The target was an Inhibitor I9 domain-containing protein from Colletotrichum.

Target sequence: MGSPSGTLRPRASSNFMGLRATGFPPSMTPQEKHLFCDRVNSATTRISSTMAASETPEGYIFVVYFHKTAAADALALLRAADIRVRGHEIQFSWH

Starting antibody Fv, with heavy and light chains each numbered sequentially: VH: EVQLVQSGAEVKKPGESLKISCKGSGYSFSYYLLGWVRQMPGKGLEWMGIIGPGKGEARYSPSFQGQVTISADKSITTAYLQWSSLKASDTAMYYCARFVLPEGKTYWGQGTLVTVSS VL: DIVMTQTPLSSPVTLGQPASISCRSSQSLDRGGGFRSLSWLQQRPGQPPRLLIYDVSKRFSGVPDRFSGSGAGTDFTLKISRVEAEDVGVYYCMQQNYISATFGGGTKVEIK

Co-folded model of the target and the binder:
Amino acid sequence: MGSPSGTLRPRASSNFMGLRATGFPPSMTPQEKHLFCDRVNSATTRISSTMAASETPEGYIFVVYFHKTAAADALALLRAADIRVRGHEIQFSWH
Amino acid sequence: EVQLVQSGAEVKKPGESLKISCKGSGYSFSYYLLGWVRQMPGKGLEWMGIIGPGKGEARYSPSFQGQVTISADKSITTAYLQWSSLKASDTAMYYCARFVLPEGKTYWGQGTLVTVSS
Amino acid sequence: DIVMTQTPLSSPVTLGQPASISCRSSQSLDRGGGFRSLSWLQQRPGQPPRLLIYDVSKRFSGVPDRFSGSGAGTDFTLKISRVEAEDVGVYYCMQQNYISATFGGGTKVEIK
């Protein structure tokens, strides 16, 4: 949202460009991580913005999009997609 | 082991084109951000731009927008930095780096020296 | 864009003595939606940069514990508790968010 005067953050969309994926089973393999990223990409193909992902030491996967509204659109699609890894339901939220 | 291996040094003349490469291995190339960094002789590091290799979408520093093209070929896990017409001021060391968000880990290539002189 | 200002430009140090390098950002790094990061790079003479510290204070794998990072907001510090000959080089702070980065101007550490 573009901000009129008085708003604390003039570019609110920069605070909403990244998502957090949680709920992974323990001991994720590199192949499982890659397949997870493929599923995210497949579930969000209508979104034109590129997607990138990174593993974190806390055990969640950070997902980032280049375009302002892409993360919000992706979040809705990803929550609807019911993505699972080894039967564990993956939850998506704002980072 | 994450590795970024860059193409070899180049000696070019002003006006010539050039495409240098950065091959990534040891990670899921398509899903991690890759950036290019310039270091002019005796100077510091300058961010040039970044690419999401899966869709090949690049974002550029304002100083480099329109000056270079960043691209990737995910089938051979390789990113590229390209000039259509080199200038003597393009003489520099160029690094590729893999960026791991949000904590900010980086993995660096060995560098490609580009020398442009008449 | 966020401007990163490093001081000092040069830090001549006696072997075995500490060195301290400061980095100041033009905006608080705490305010960028929770994923802005501050890291420290080392560039030895003739070598590419390598990561020392990420996420303000976390040492990268293989980095000796004489290197430490600290800070918050706009002010960040890299400390070398006891400088060794292999620590000669240029040190850069770097801030990064999701699609952009900026570097400090660099600090040369040298043995006097």

All structures and effects on binding described here were computational predictions, not measurements.

The first candidate changed light Gly34 to His, and affinity was predicted to stay put. Neither residue made steady contact with the target from this CDR-L1 position, although heavy Glu57 stopped resting against target Thr50. The starting design remained the parent sequence.

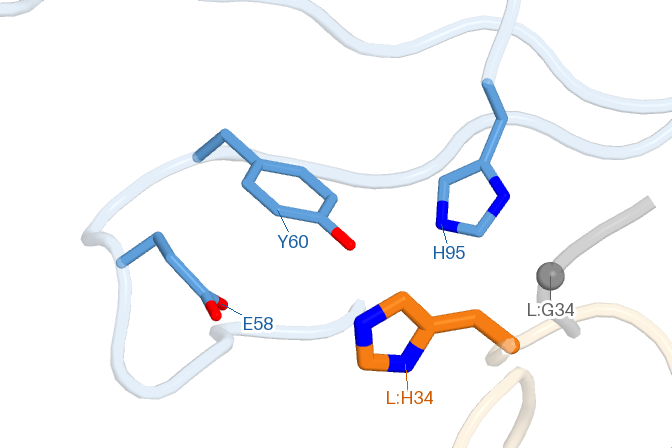
Light Gly34 to His, with the old residue in gray, the new in orange, and target Glu58, Tyr60 and His95 in blue. In every panel, a dashed line is a polar contact in that particular model; only those that persist from model to model count as bonds in the text.

For heavy Tyr31 to Ile, the predicted effect on affinity was strongly detrimental. This CDR-H1 tyrosine had lain against target His34, Cys37, Asp38 and Met51, hydrogen bonding to Asp38 and pairing backbones with Ala53. The variant could not be placed reliably, perhaps because isoleucine lacked the ring and hydroxyl that suited the target helix.

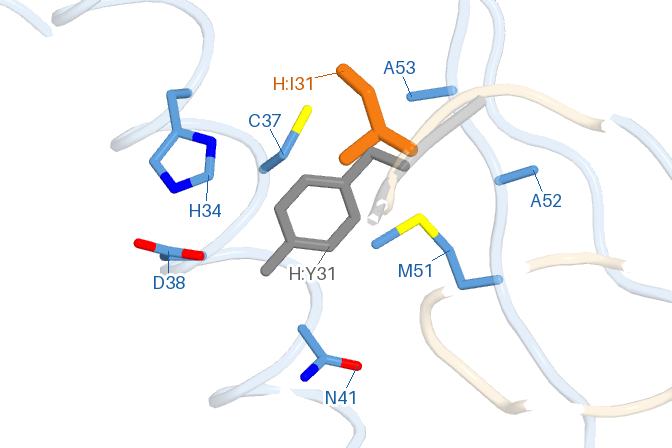
Heavy Tyr31 to Ile, overlaid on the parent pose beside target His34, Cys37, Asp38 and Met51.

With heavy Ser28 to Asp and heavy Glu57 to Leu, computed affinity fell far below that of the parent sequence. Ser28 in CDR-H1 had hydrogen bonded to target His34, and Glu57 in CDR-H2 to target His67 and the Thr50 backbone. No dependable binding arrangement emerged. Leucine's inability to form side-chain hydrogen bonds may have mattered, but the two edits were not separated.

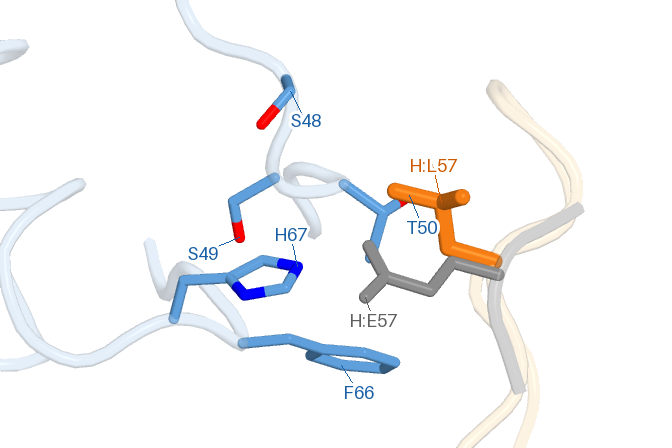
Heavy Glu57 to Leu, overlaid on the parent pose near target Thr50, Phe66 and His67.

The light Phe35 to Leu variant was expected to bind about as well as the parent sequence. This CDR-L1 position traded contact with target His95 for Phe16 and Met17, while heavy Tyr31 picked up target Asn41. One patch of packing apparently substituted for another, and the edit was not kept.

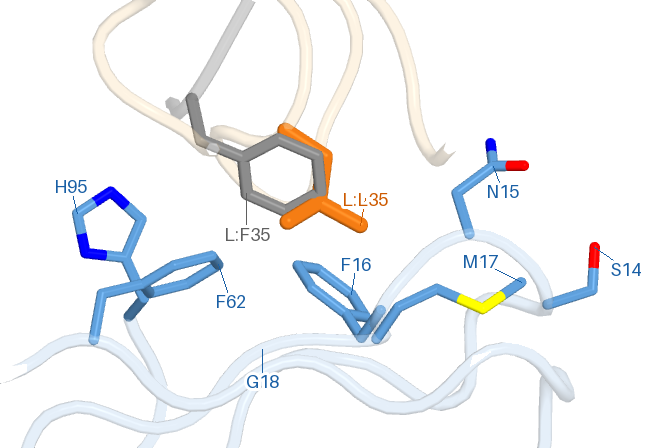
Light Phe35 to Leu, with target Phe16, Met17 and His95.

Changing heavy Tyr31 to Leu and heavy Leu33 to Ile was predicted to lower affinity sharply. Leu33 in CDR-H1 had sat against target Ala52 and Phe66, and the modelled complex was too uncertain to show new contacts. Losing the tyrosine was again a plausible cause, though isoleucine's branching near the backbone could also have hurt at position 33.

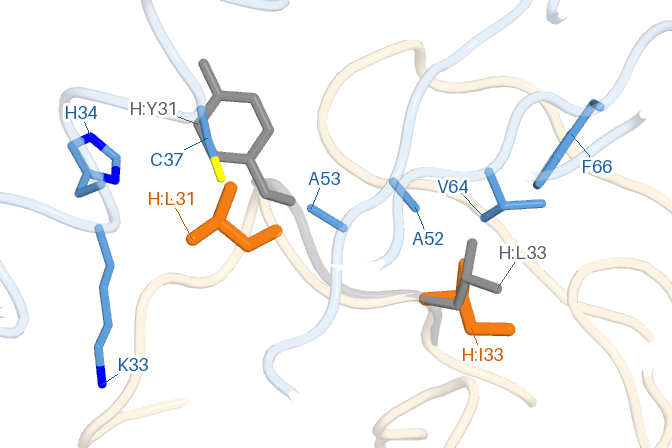
Heavy Tyr31 to Leu and Leu33 to Ile, overlaid on the parent pose with target His34, Cys37, Ala52 and Phe66.

For light Tyr98 to Leu, no real effect on affinity was expected. Leucine preserved this CDR-L3 position's contacts with target Met17 and Val64 and added Phe62, suggesting that the hydrophobic patch accepted either an aromatic or an aliphatic partner. The parent sequence kept its tyrosine.

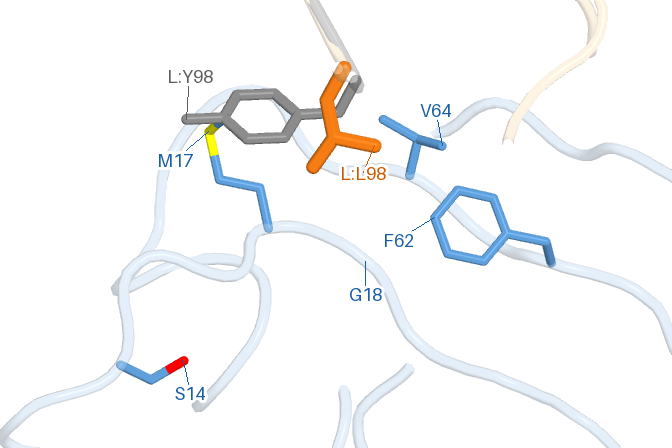
Light Tyr98 to Leu, with target Met17, Phe62 and Val64.

The next candidate carried heavy Gly52 to Thr; modelled affinity decreased greatly. The CDR-H2 glycine had only grazed target Thr50 and Phe66, and the variant yielded no trustworthy placement. Threonine may have crowded the site or disturbed a loop shape that depended on glycine.

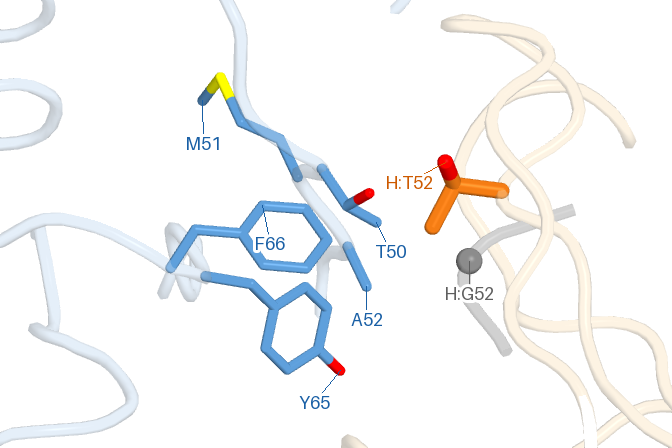
Heavy Gly52 to Thr, with target Thr50, Tyr65 and Phe66.

The heavy Gly54 to Leu variant was predicted to bind far more avidly than the parent sequence. Where glycine had made no lasting contact, leucine reached from CDR-H2 to target Asn41 and Met51, probably filling space between helix and strand with nonpolar surface. Heavy Lys55 also gained a backbone hydrogen bond to target Thr50, and light Phe35 met target Phe16. This candidate became the parent sequence.

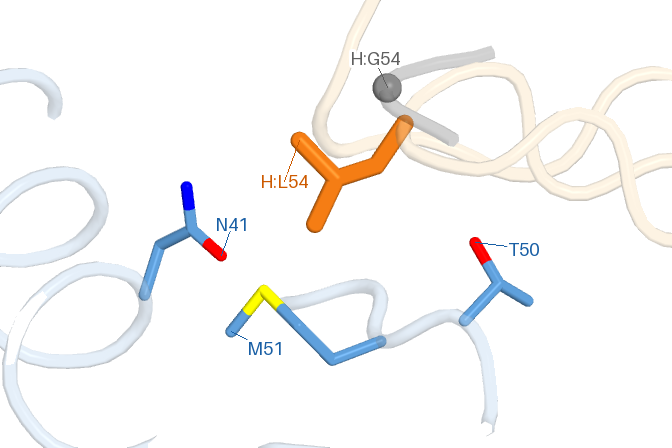
Heavy Gly54 to Leu, with target Asn41, Thr50 and Met51.

With heavy Lys55 to Gly and light Phe35 to Tyr, affinity was expected to drop steeply. The lysine had hydrogen bonded to the backbones of target Thr45 and Ile47 and, through its own backbone, to Thr50; glycine merely brushed Thr50. Light residue 35 moved from target Phe16 to His95, and light Lys58 lost its salt bridge with target Glu58. Releasing the target loop seemed a likely cost, though neither edit was tested alone.

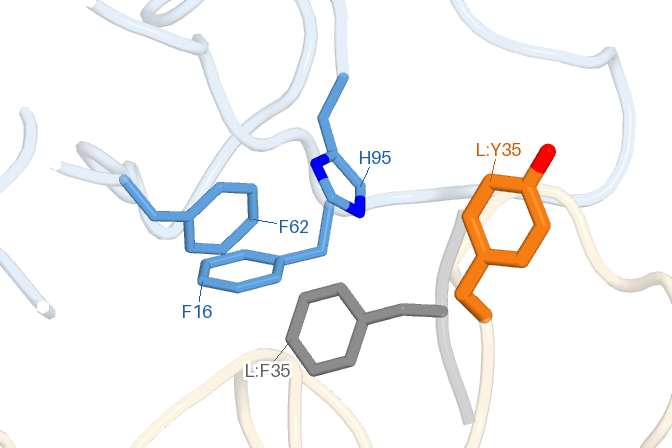
Light Phe35 to Tyr, with target Phe16, Phe62 and His95.

The computed effect of heavy Tyr31 to Trp with heavy Gly52 to Ala was highly detrimental. Tryptophan touched target Lys33, Cys37, Ala53 and Ile61 but lacked tyrosine's hydrogen bonds to Asp38 and Ala53. Alanine leaned on target Thr50 and Phe66, without the backbone hydrogen bond to Thr50 that glycine now made in the parent. Heavy Ser28 and Lys55 lost hydrogen bonds too, and the new packing apparently did not compensate.

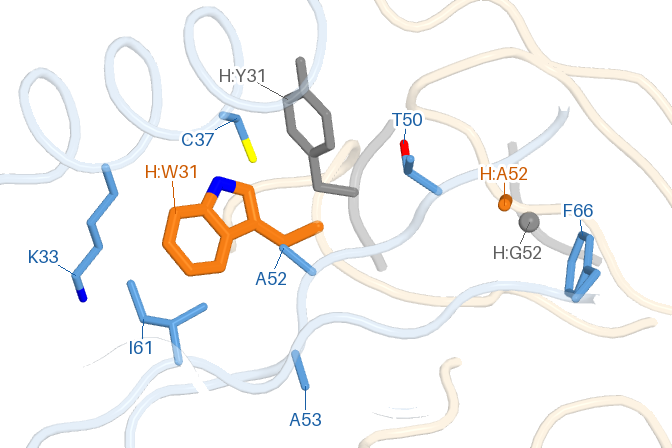
Heavy Tyr31 to Trp and Gly52 to Ala, with target Lys33, Cys37, Thr50, Ile61 and Phe66.

Another candidate combined heavy Gly52 to Thr with heavy Glu57 to Met; predicted affinity was much lower than for the parent sequence. Threonine hydrogen bonded to target Thr50 and touched Tyr65, while methionine kept glutamate's packing but not its bond to the Thr50 backbone. The binder shifted, separating heavy Tyr31 from target His34 and Met51, and heavy Leu33 from target Phe66. Bulk at position 52 may have contributed to that displacement.

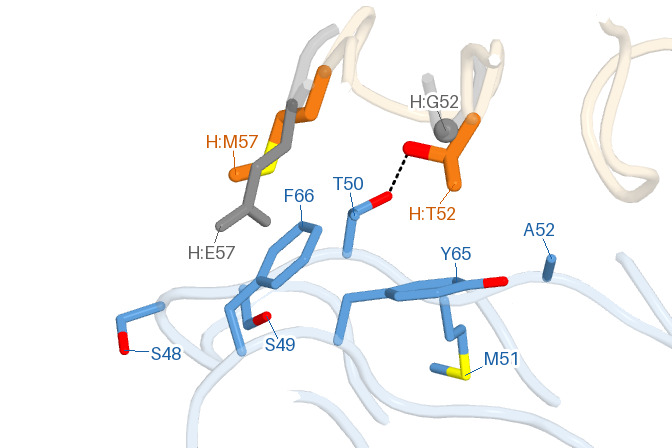
Heavy Gly52 to Thr and Glu57 to Met, with target Thr50, Tyr65 and Phe66.

The variant with heavy Leu101 to Pro and heavy Glu103 to Pro was expected to bind more avidly than the parent sequence. In CDR-H3, Pro101 stayed against target Phe62 but gave up a backbone hydrogen bond to Ser54. Pro103 kept contact with target Pro57 while removing a negative charge near target Glu58. Heavy Val100 gained packing with target Ser54, and heavy Tyr31 with target Asp38 and Asn41. Reduced repulsion and a stiffer loop were both plausible explanations, and both edits entered the parent sequence.

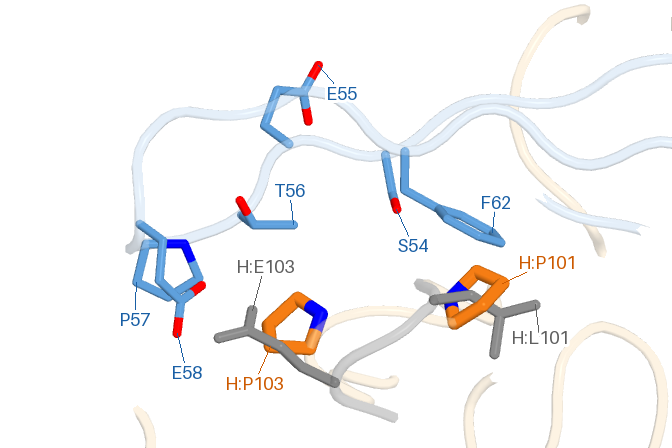
Heavy Leu101 to Pro and Glu103 to Pro, with target Ser54, Pro57, Glu58 and Phe62.

Reverting heavy Pro101 to Leu while changing light Gly33 to Asn was predicted to decrease affinity. Leucine retained target Phe62 and recovered the backbone bond to Ser54, while the CDR-L1 asparagine only skimmed target Ser14 and Asn15. These contacts did not explain the decline. Proline's rigidity may have been useful, but the light edit could not be ruled out.

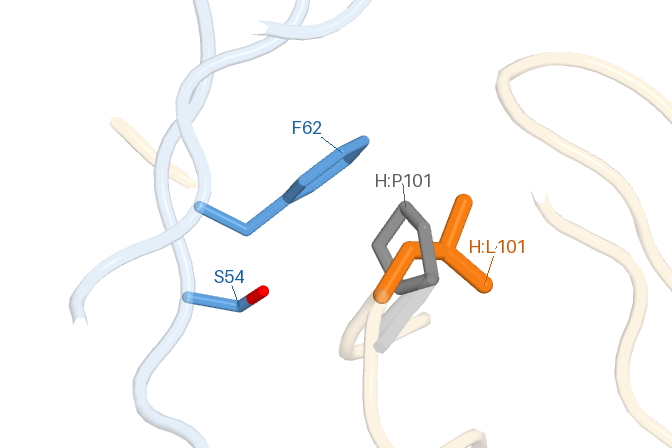
Heavy Pro101 to Leu, with target Ser54 and Phe62.

For heavy Gly52 to Asn, the modelled effect on affinity was severely detrimental. Asparagine still hydrogen bonded to target Thr50, but the binder moved: heavy Leu54 left target Asn41, and heavy Lys55 lost its bonds to target Ile47 and Thr50. This single edit suggested that a side chain here unseated the neighbouring CDR-H2 residues.

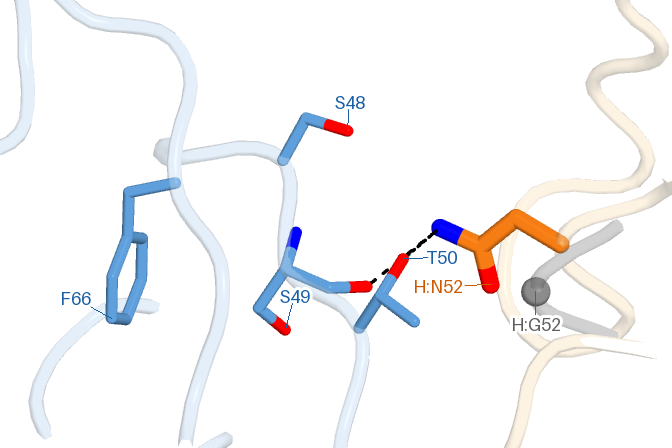
Heavy Gly52 to Asn, with target Ser48, Ser49, Thr50 and Phe66.

With heavy Ser28 to His, computed affinity decreased relative to the parent sequence. Histidine both touched and hydrogen bonded to target His34, as serine had. However, heavy Tyr31 lost packing with target His34 and Asp38, and heavy Tyr32 lost a hydrogen bond to target Glu55. The larger residue probably held its own contact at its neighbours' expense.

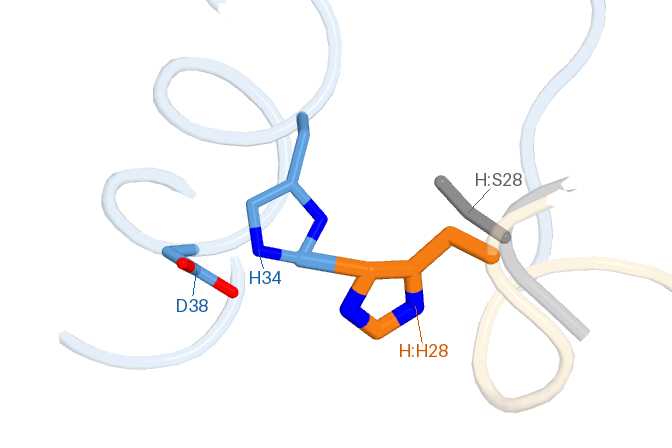
Heavy Ser28 to His, with target His34 and Asp38.

The best design overall carried heavy Gly54 to Leu, Leu101 to Pro and Glu103 to Pro. Its interface was modelled with confidence, and it was predicted to bind far better than the starting Fv.

Final sequence: VH: EVQLVQSGAEVKKPGESLKISCKGSGYSFSYYLLGWVRQMPGKGLEWMGIIGPLKGEARYSPSFQGQVTISADKSITTAYLQWSSLKASDTAMYYCARFVPPPGKTYWGQGTLVTVSS VL: DIVMTQTPLSSPVTLGQPASISCRSSQSLDRGGGFRSLSWLQQRPGQPPRLLIYDVSKRFSGVPDRFSGSGAGTDFTLKISRVEAEDVGVYYCMQQNYISATFGGGTKVEIK

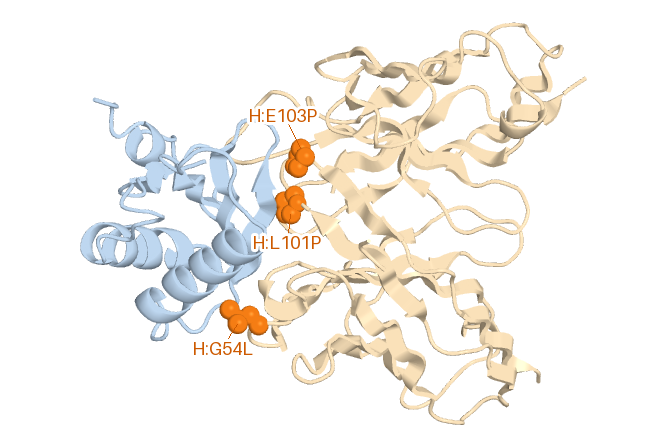
The final complex, with the target in pale blue, the binder in pale orange and the side chains that differ from the start as orange spheres.

The predictions favored an interface carried mainly by the heavy chain. Along the target helix, they preferred tyrosine at heavy 31, packing broadly and hydrogen bonding to target Asp38, a small serine at heavy 28, and leucine at heavy 54 against target Asn41 and Met51. Around target Thr50, they favored glycine at heavy 52 and hydrogen bonding from heavy Lys55 and Glu57, although those two were only edited alongside other positions. In CDR-H3, they favored prolines at 101 and 103 as a pair, against target Phe62 and Pro57, with no acid at 103 to face target Glu58.

Light 35 and 98 made largely nonpolar contacts and tolerated leucine in place of a ring. The changes to avoid, by these predictions, were adding a side chain at heavy 52, replacing heavy Tyr31, enlarging heavy Ser28 and, less certainly, stripping the polar side chains from heavy 55 and 57.